Side-chain swaps in a minibinder for a MaoC-like domain-containing protein

The target is a MaoC-like domain-containing protein.

Target sequence: MLFFEDIEIGEITRLGSHTFTEAEIVAFARAWDPQPFHLDPLAGARTPFGSLVASGWQTVAIAAKLRAQACAHLHETLRREGKKVPRIGPSPGFRNLRWLRPVRAGDTLTFESEVTAKKGSASRPEWGLVFTHETGLDPAGTLVFELTNCIFVERLEA

Starting binder sequence: SEDELVERMLKTIKRFKKETGFEDEEGITLPDADYLRMLIFVLKQDAPKPLTNEDLYRLIVNNDDQ

Modelled complex:
Amino acid sequence: MLFFEDIEIGEITRLGSHTFTEAEIVAFARAWDPQPFHLDPLAGARTPFGSLVASGWQTVAIAAKLRAQACAHLHETLRREGKKVPRIGPSPGFRNLRWLRPVRAGDTLTFESEVTAKKGSASRPEWGLVFTHETGLDPAGTLVFELTNCIFVERLEA
Amino acid sequence: SEDELVERMLKTIKRFKKETGFEDEEGITLPDADYLRMLIFVLKQDAPKPLTNEDLYRLIVNNDDQ
């Protein structure tokens, strides 16, 4: 993230891609979402999914990881260029989470973030709130996953 | 420990909402302990180097207040 004032509504950032392996799908499901169709390919084959599928929560967590890593990489670049780096506050939450298509072992998603809104904070003028539409797309560009995130970003003019 | 890390993260999120006057909106899912632990799990899974609790804290809550 740039400073609040430098963030433009409509700006799209490609966060990166992730390939969901069978091993990681099973490992995540054992810890967080132990449904048979997230744990066992044979059980998955007997469901309408027809295969082992990843937990939707795994997709949410991977999107957040790639978002954090993309931000850290941008900030490292800014520091190497001798530029000021904004403080980033926590995310207070997200909304409109939708899992539109299953994610199967071997699938690759590309994750993107689009700035959809900005809102200043009257009580803490050094912070602004930035809303982003977060998406996971398959190789054909089909929407697989989405949510709206929000995050506090430092303002230059506070 | 991870329990202490998650507790610290939750306290920071709560403090930040209070200090900024953030009001929860319809449809917003608040971070809870399970969500934060899921994030820690996926961050560690393929890390090329072991992540410290401070690394994880900075990645997840982006905080510079101690």

Every structure and every effect on binding described here comes from calculation, not from measurement.

Round 1. What does Y35F do to the starting binder? Its Tyr35, in helix 2, rests against target Phe94.

Prediction: The variant scores about level with the start. Phe35 touches target Val60 instead, and the hydroxyl appears dispensable. The start remains the parent sequence, the best design so far, on which each round builds; swaps are kept only when they score above it.

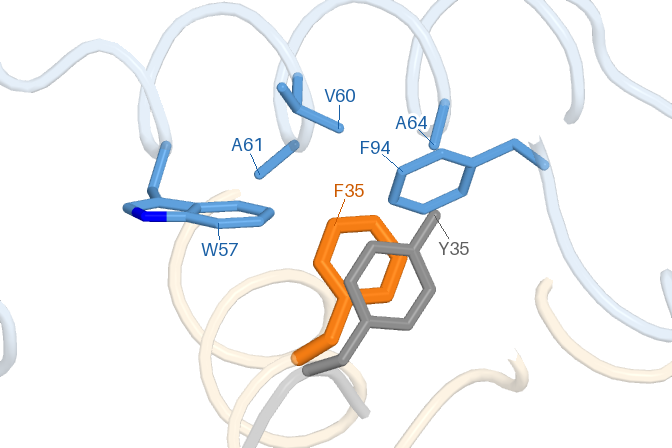
Y35F, with the old side chain gray, the new one orange and target residues, including Val60 and Phe94, blue. The close-ups each come from a single predicted structure, whose polar contacts are dashed; the discussion ignores those that don't recur across predictions.

Round 2. Binder Leu43, in helix 2, lies against target Lys65. How does L43D fare?

Prediction: It scores below the parent sequence. Asp43 hardly reaches Lys65, and binder Leu39 loses target Ala64. Leucine probably covers the hydrocarbon stem of the lysine, a job that a short carboxylate does poorly despite its complementary charge.

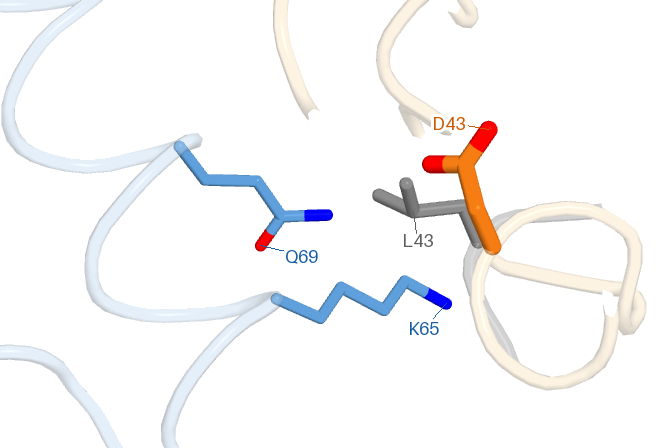
L43D beside target Lys65 and Gln69.

Round 3. What follows from M38Y+D46N? Binder Met38, in helix 2, nestles among target Phe28, Trp32 and Trp57, while binder loop residue Asp46 sits near the like charge of target Glu24.

Prediction: The calculation strongly disfavors the pair and finds no reliable placement for the binder. A rigid tyrosine may not fit where methionine bends between rings, outweighing any relief of repulsion, but the swaps are not tested separately.

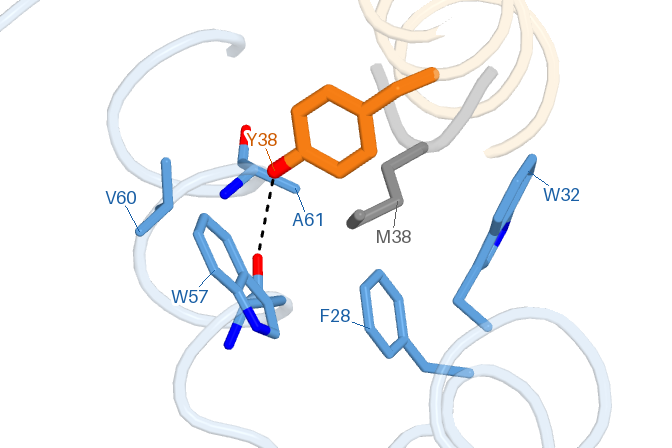
M38Y among target Phe28, Trp32 and Trp57.

Round 4. In binder helix 2, Val42 contacts target Phe28, Ala61, Ile62 and Lys65. What happens with V42M?

Prediction: Predicted affinity decreases sharply. Met42 keeps those neighbors except Lys65, and binder Leu39 parts from target Ala64. The site seems sized for a compact side chain, so a longer one may displace the helix.

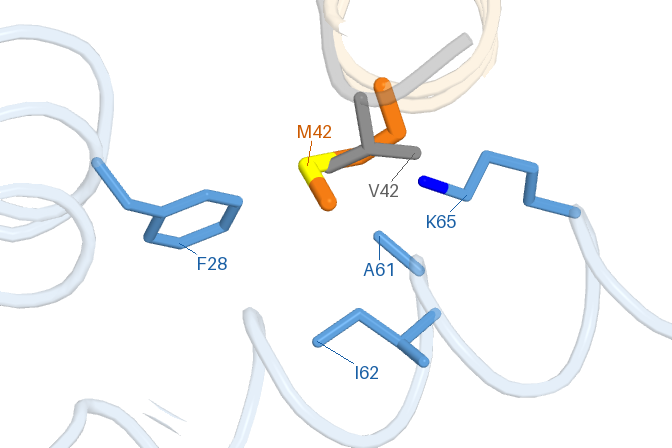
V42M with target Phe28, Ala61, Ile62 and Lys65.

Round 5. How does K17L+Y35L compare? Binder Lys17, in helix 1, touches target Pro92 and hydrogen-bonds to its backbone; binder Tyr35 meets target Phe94.

Prediction: It scores far below the parent sequence, and its binding geometry is uncertain. Leucine supplies neither a side-chain hydrogen bond nor an aromatic ring, and either loss could matter.

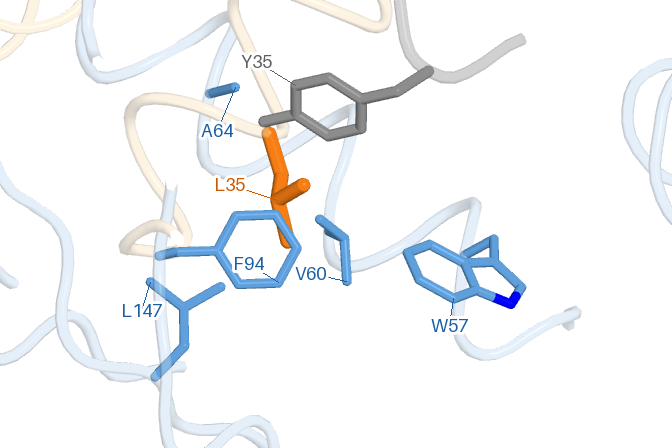
Y35L, overlaid on the parent pose, near target Trp57, Val60 and Phe94.

Round 6. Binder Leu59, in helix 3, leans on target Ala68. What is the effect of L59E?

Prediction: The swap is heavily disfavored, and no dependable model of the complex emerges. An alanine methyl group offers nothing to compensate a charge, which likely makes glutamate a poor partner.

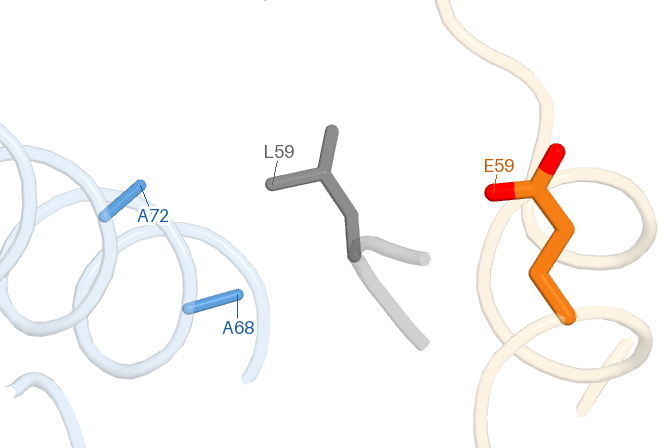
L59E, overlaid on the parent pose, near target Ala68 and Ala72.

Round 7. What comes of K17Y+V61E? Binder Lys17 bonds to the backbone of target Pro92, and binder Val61, in helix 3, contacts target Pro90.

Prediction: Predicted affinity is essentially unchanged. Tyr17 hydrogen-bonds to the target backbone at Gly93 and touches target Phe152. Glu61 keeps Pro90 and bonds to the backbone of target Ser91. These gains may offset losses such as the contact between binder Pro31 and target Gly93.

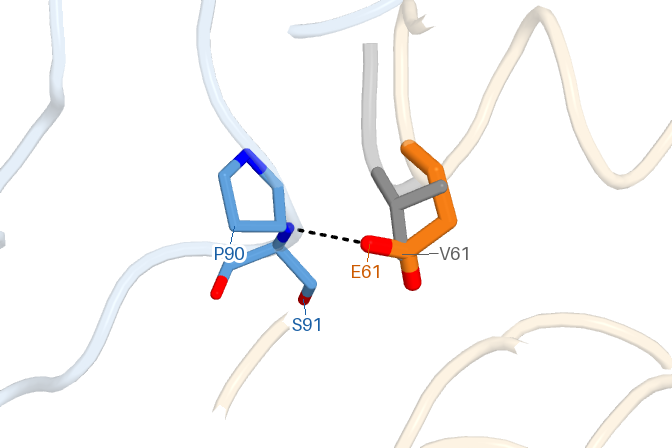
V61E beside target Pro90 and Ser91.

Round 8. Binder Phe16, in helix 1, touches target Gly89, Pro90, Trp127 and Phe152, sharing Pro90 with binder Val61. Where does F16L+V61N rank?

Prediction: It roughly ties with the parent sequence. Leu16 retains all but Gly89, and Asn61 still meets Pro90. A nonaromatic hydrophobic side chain apparently covers enough of this patch.

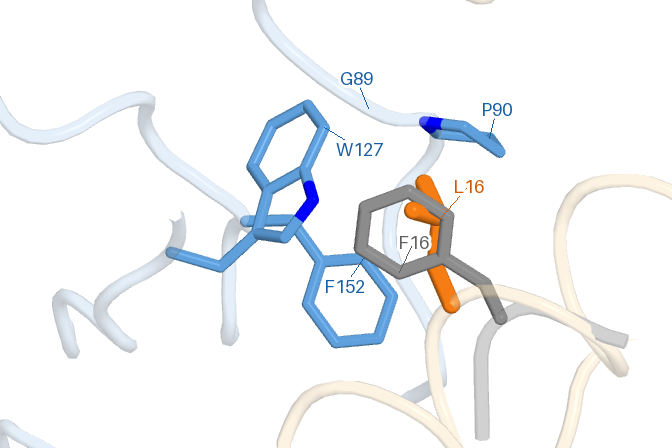
F16L with target Gly89, Pro90, Trp127 and Phe152.

Round 9. What does R37V do? Binder Arg37, in helix 2, lies against target Trp32.

Prediction: Predicted affinity decreases greatly, and the binder cannot be placed with confidence. Arginine can lay its long chain and flat, positively charged tip across a tryptophan ring. Valine probably lacks the reach, and it is also a poorer helix former.

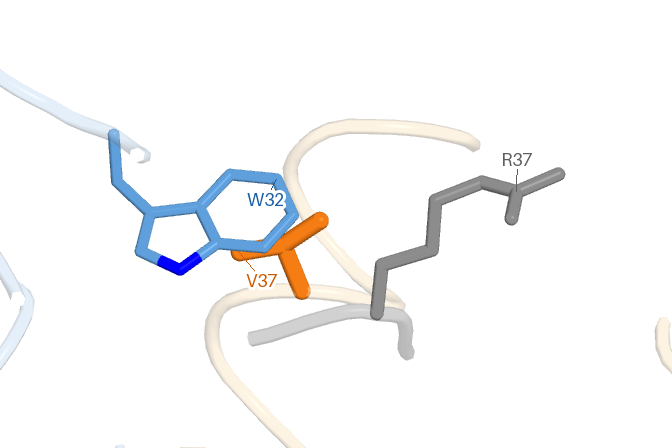
R37V, overlaid on the parent pose, beside target Trp32.

Round 10. Binder loop residue Pro31 sits against target Pro92 and Gly93, while Gln45 in binder helix 2 only grazes target Glu24 and Ala27. How does P31N+Q45K fare?

Prediction: It scores far below the parent sequence, with no trustworthy arrangement of the chains. Losing proline may loosen a loop that fits closely against the target, though a contribution from Lys45 cannot be excluded.

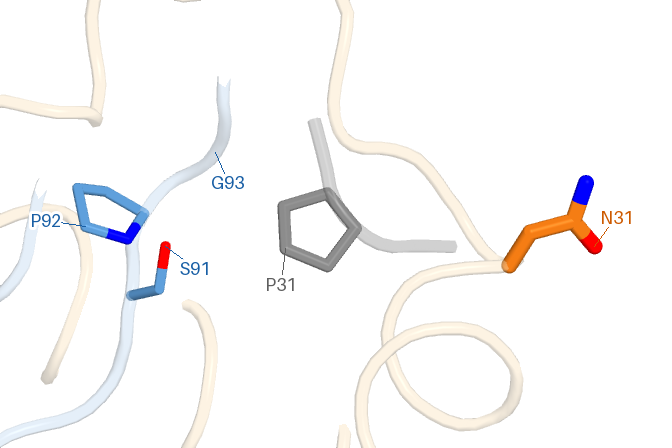
P31N, overlaid on the parent pose, near target Ser91, Pro92 and Gly93.

Round 11. What happens with F41K? Phe41, in binder helix 2, covers target Ala27, Phe28 and Trp32.

Prediction: The calculation disfavors it. Lys41 holds only Trp32, and binder Arg37 loses its own contact with that ring. A broad aromatic face seems to suit this nonpolar surface better than a thin, charged chain.

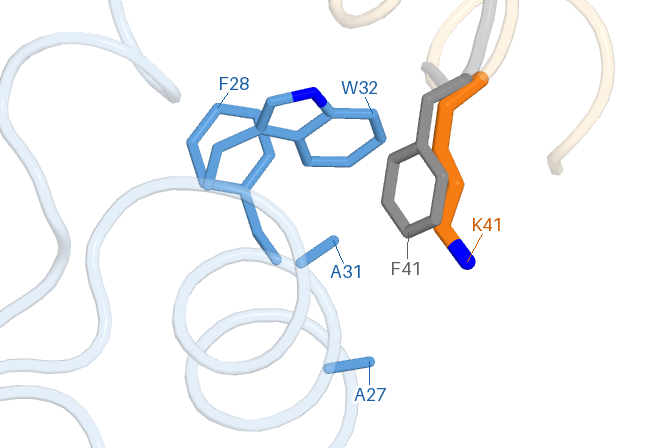
F41K with target Ala27, Phe28, Ala31 and Trp32.

Round 12. Binder Arg37 flanks target Trp32, and binder Val42 fits among target Phe28, Ala61, Ile62 and Lys65. What is the result of R37W+V42M?

Prediction: Predicted affinity decreases steeply, leaving the pose unresolved. V42M alone already carries a large penalty, so this shows only that tryptophan at position 37 does not rescue it.

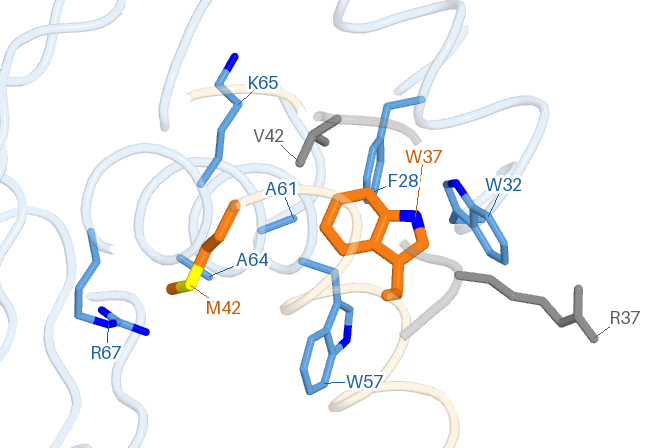
R37W+V42M, overlaid on the parent pose, near target Phe28, Trp32, Ala61 and Lys65.

Round 13. How does L59P compare, replacing the binder leucine that meets target Ala68?

Prediction: It scores below the parent sequence. Pro59 contacts target Arg87, Ile88 and Gly89 instead, while binder Val61 loses target Pro90 and binder Arg15 approaches the like charge of target Arg124. Proline lacks the backbone NH that a helix uses and probably distorts helix 3.

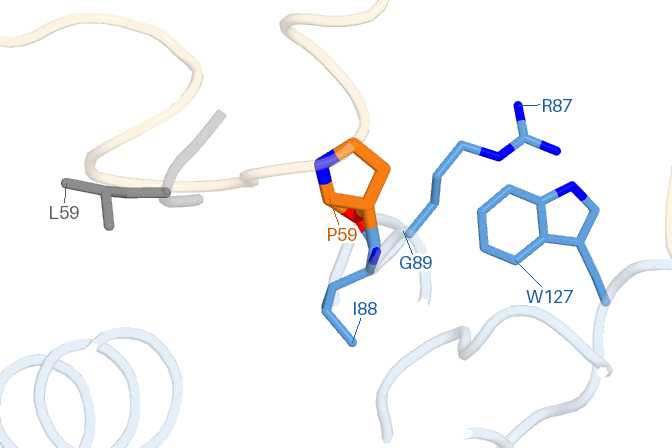
L59P, with the parent overlaid on the new pose, near target Arg87, Ile88 and Gly89.

Round 14. Binder Met38 contacts target Phe28, Trp32 and Trp57, and binder Leu43 adjoins target Lys65. What does M38S+L43D bring?

Prediction: The pair is strongly disfavored and yields no convincing complex. L43D alone costs less, which suggests that serine adds to the damage by leaving the aromatic cluster unfilled.

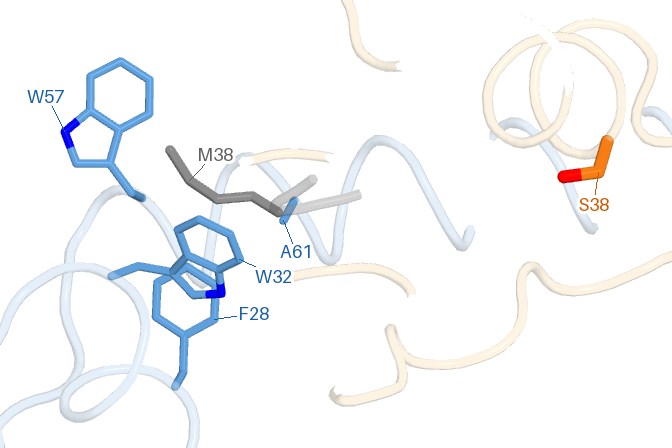
M38S, overlaid on the parent pose, among target Phe28, Trp32 and Trp57.

Round 15. Where does R37F+V61I rank? Binder Arg37 and Val61 touch target Trp32 and Pro90, respectively.

Prediction: It scores far below the parent sequence, and its contacts cannot be read reliably. Losing arginine is the likelier cause, since R37V is costly alone and other pairs tolerate changes at 61, but neither swap is isolated here.

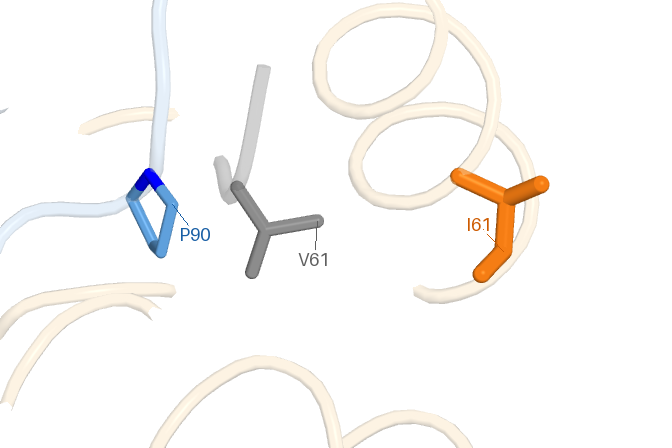
V61I, overlaid on the parent pose, beside target Pro90.

Round 16. In the binder's loops, Leu30 just brushes target Pro92, and Asp64 has no consistent target partner. What follows from L30P+D64A?

Prediction: Predicted affinity increases greatly, and this variant becomes the parent sequence. Pro30 only skims target Pro92 and Gly93, Ala64 lightly touches target Ile88, Gly89 and Pro90, and binder Tyr35 loses target Phe94. These contacts do not explain the gain. Proline may stiffen its loop, or removing a charge may ease the tail's approach; neither swap can be credited alone.

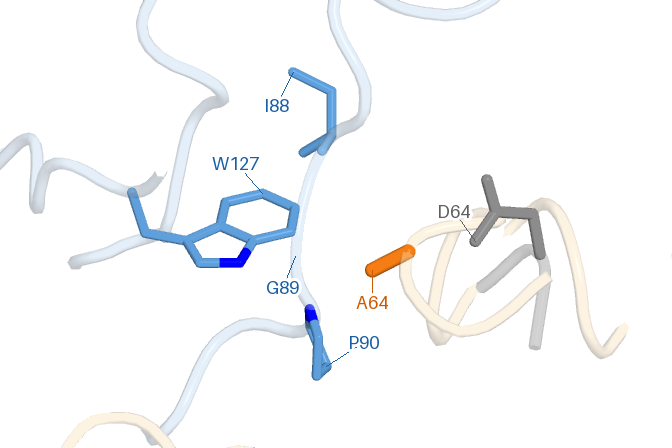
D64A, with the earlier binder overlaid on the new pose, near target Ile88, Gly89 and Pro90.

Round 17. With L30P+D64A in place, what does F16M do? Binder Phe16 rests on target Gly89, Pro90, Trp127 and Phe152.

Prediction: The variant scores about the same as the parent sequence and is not kept. Met16 gives up only Gly89, and binder Asn62 loses its hydrogen bond to that residue's backbone. As with leucine, hydrophobic bulk appears sufficient.

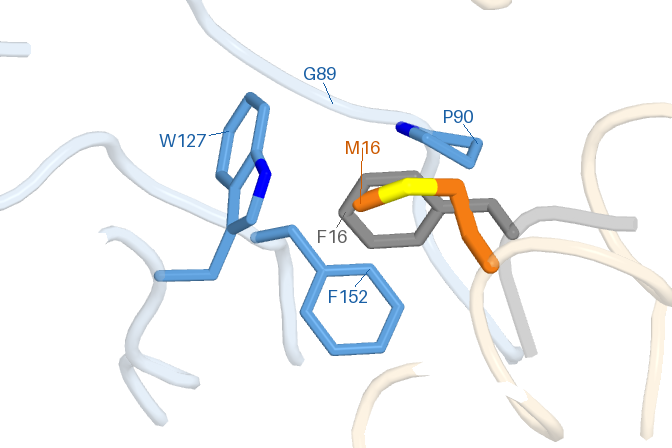
F16M with target Gly89, Pro90, Trp127 and Phe152.

Round 18. Binder Asn62, in the loop after helix 3, touches target Ile88 and hydrogen-bonds to the backbone of target Gly89. How does N62G fare?

Prediction: The calculation favors it, and it joins the parent sequence. Gly62 itself scarcely meets Ile88, but binder Asn63 now contacts target Arg87 and bonds to the Ile88 backbone, while the backbone of binder Ala64 bonds to Arg87. Glycine's flexibility plausibly lets the tail settle along this target loop.

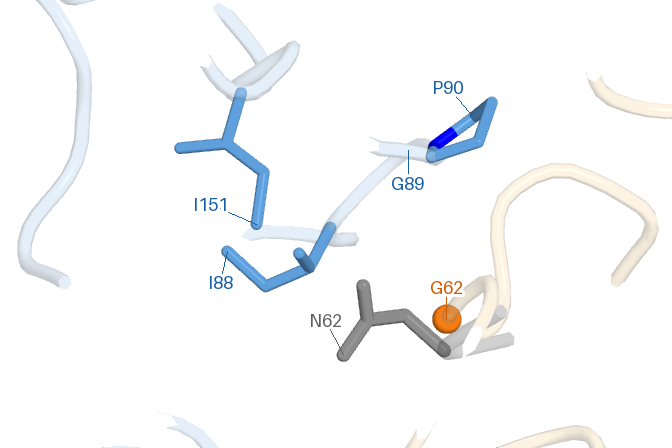
N62G near target Ile88, Gly89 and Pro90.

Round 19. What is the effect of E19D? Binder Glu19, in helix 1, forms a salt bridge with target Arg124, and its backbone hydrogen-bonds to target Ser123.

Prediction: Predicted affinity holds steady, so Glu19 stays. Asp19 preserves both interactions, suggesting that either length of acid can reach the flexible arginine.

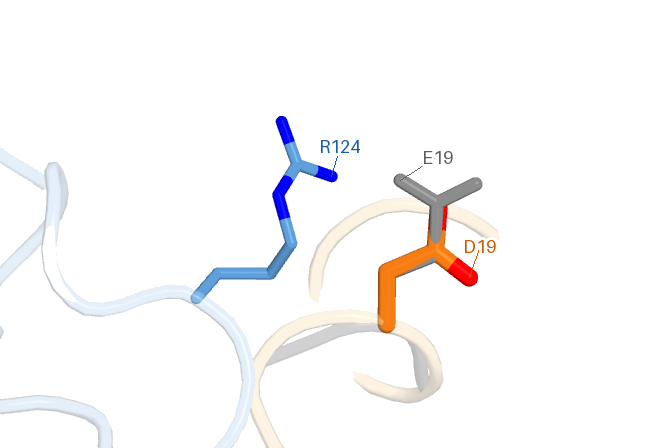
E19D beside target Arg124.

The best design overall carries L30P+N62G+D64A. It scores far above the start, and its interface is modelled with confidence.

Final binder sequence: SEDELVERMLKTIKRFKKETGFEDEEGITPPDADYLRMLIFVLKQDAPKPLTNEDLYRLIVGNADQ

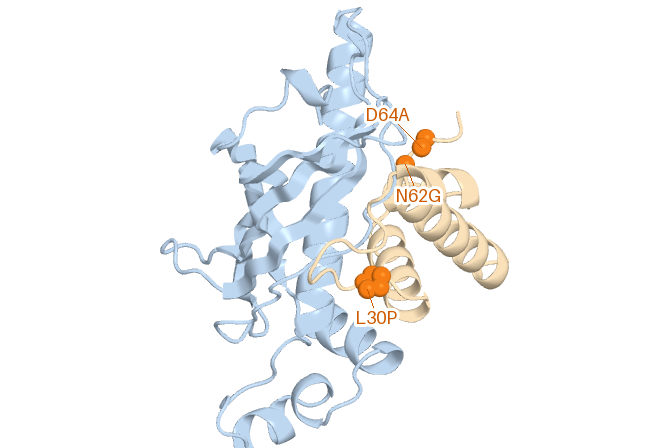
The whole final complex, with the target pale blue, the binder pale orange and side chains that differ from the start as orange spheres.

What does this target want from a binder? Along binder helix 2, the predictions favor closely fitted, mostly nonpolar side chains: flexible Met38 and aromatic Phe41 against target Phe28 and Trp32, long Arg37 beside that tryptophan, and compact Val42 and hydrophobic Leu43 by target Lys65. In helix 3, they favor leucine at 59, facing target Ala68. Helix 1 allows some choice, with phenylalanine, methionine or, in a paired swap, leucine at 16 against target Pro90, Trp127 and Phe152, and either acid at 19 opposite target Arg124. Binder position 35 accepts tyrosine or phenylalanine.

In the binder's loops, the predictions favor Pro30 together with Ala64, and a glycine at 62 that appears to let the tail hydrogen-bond to target Arg87 and Ile88. They disfavor lysine at 41, acids at 43 or 59, the longer methionine at 42, valine at 37 and proline at 59. On the less direct evidence of paired swaps, they also favor leaving binder Pro31 and Met38 in place.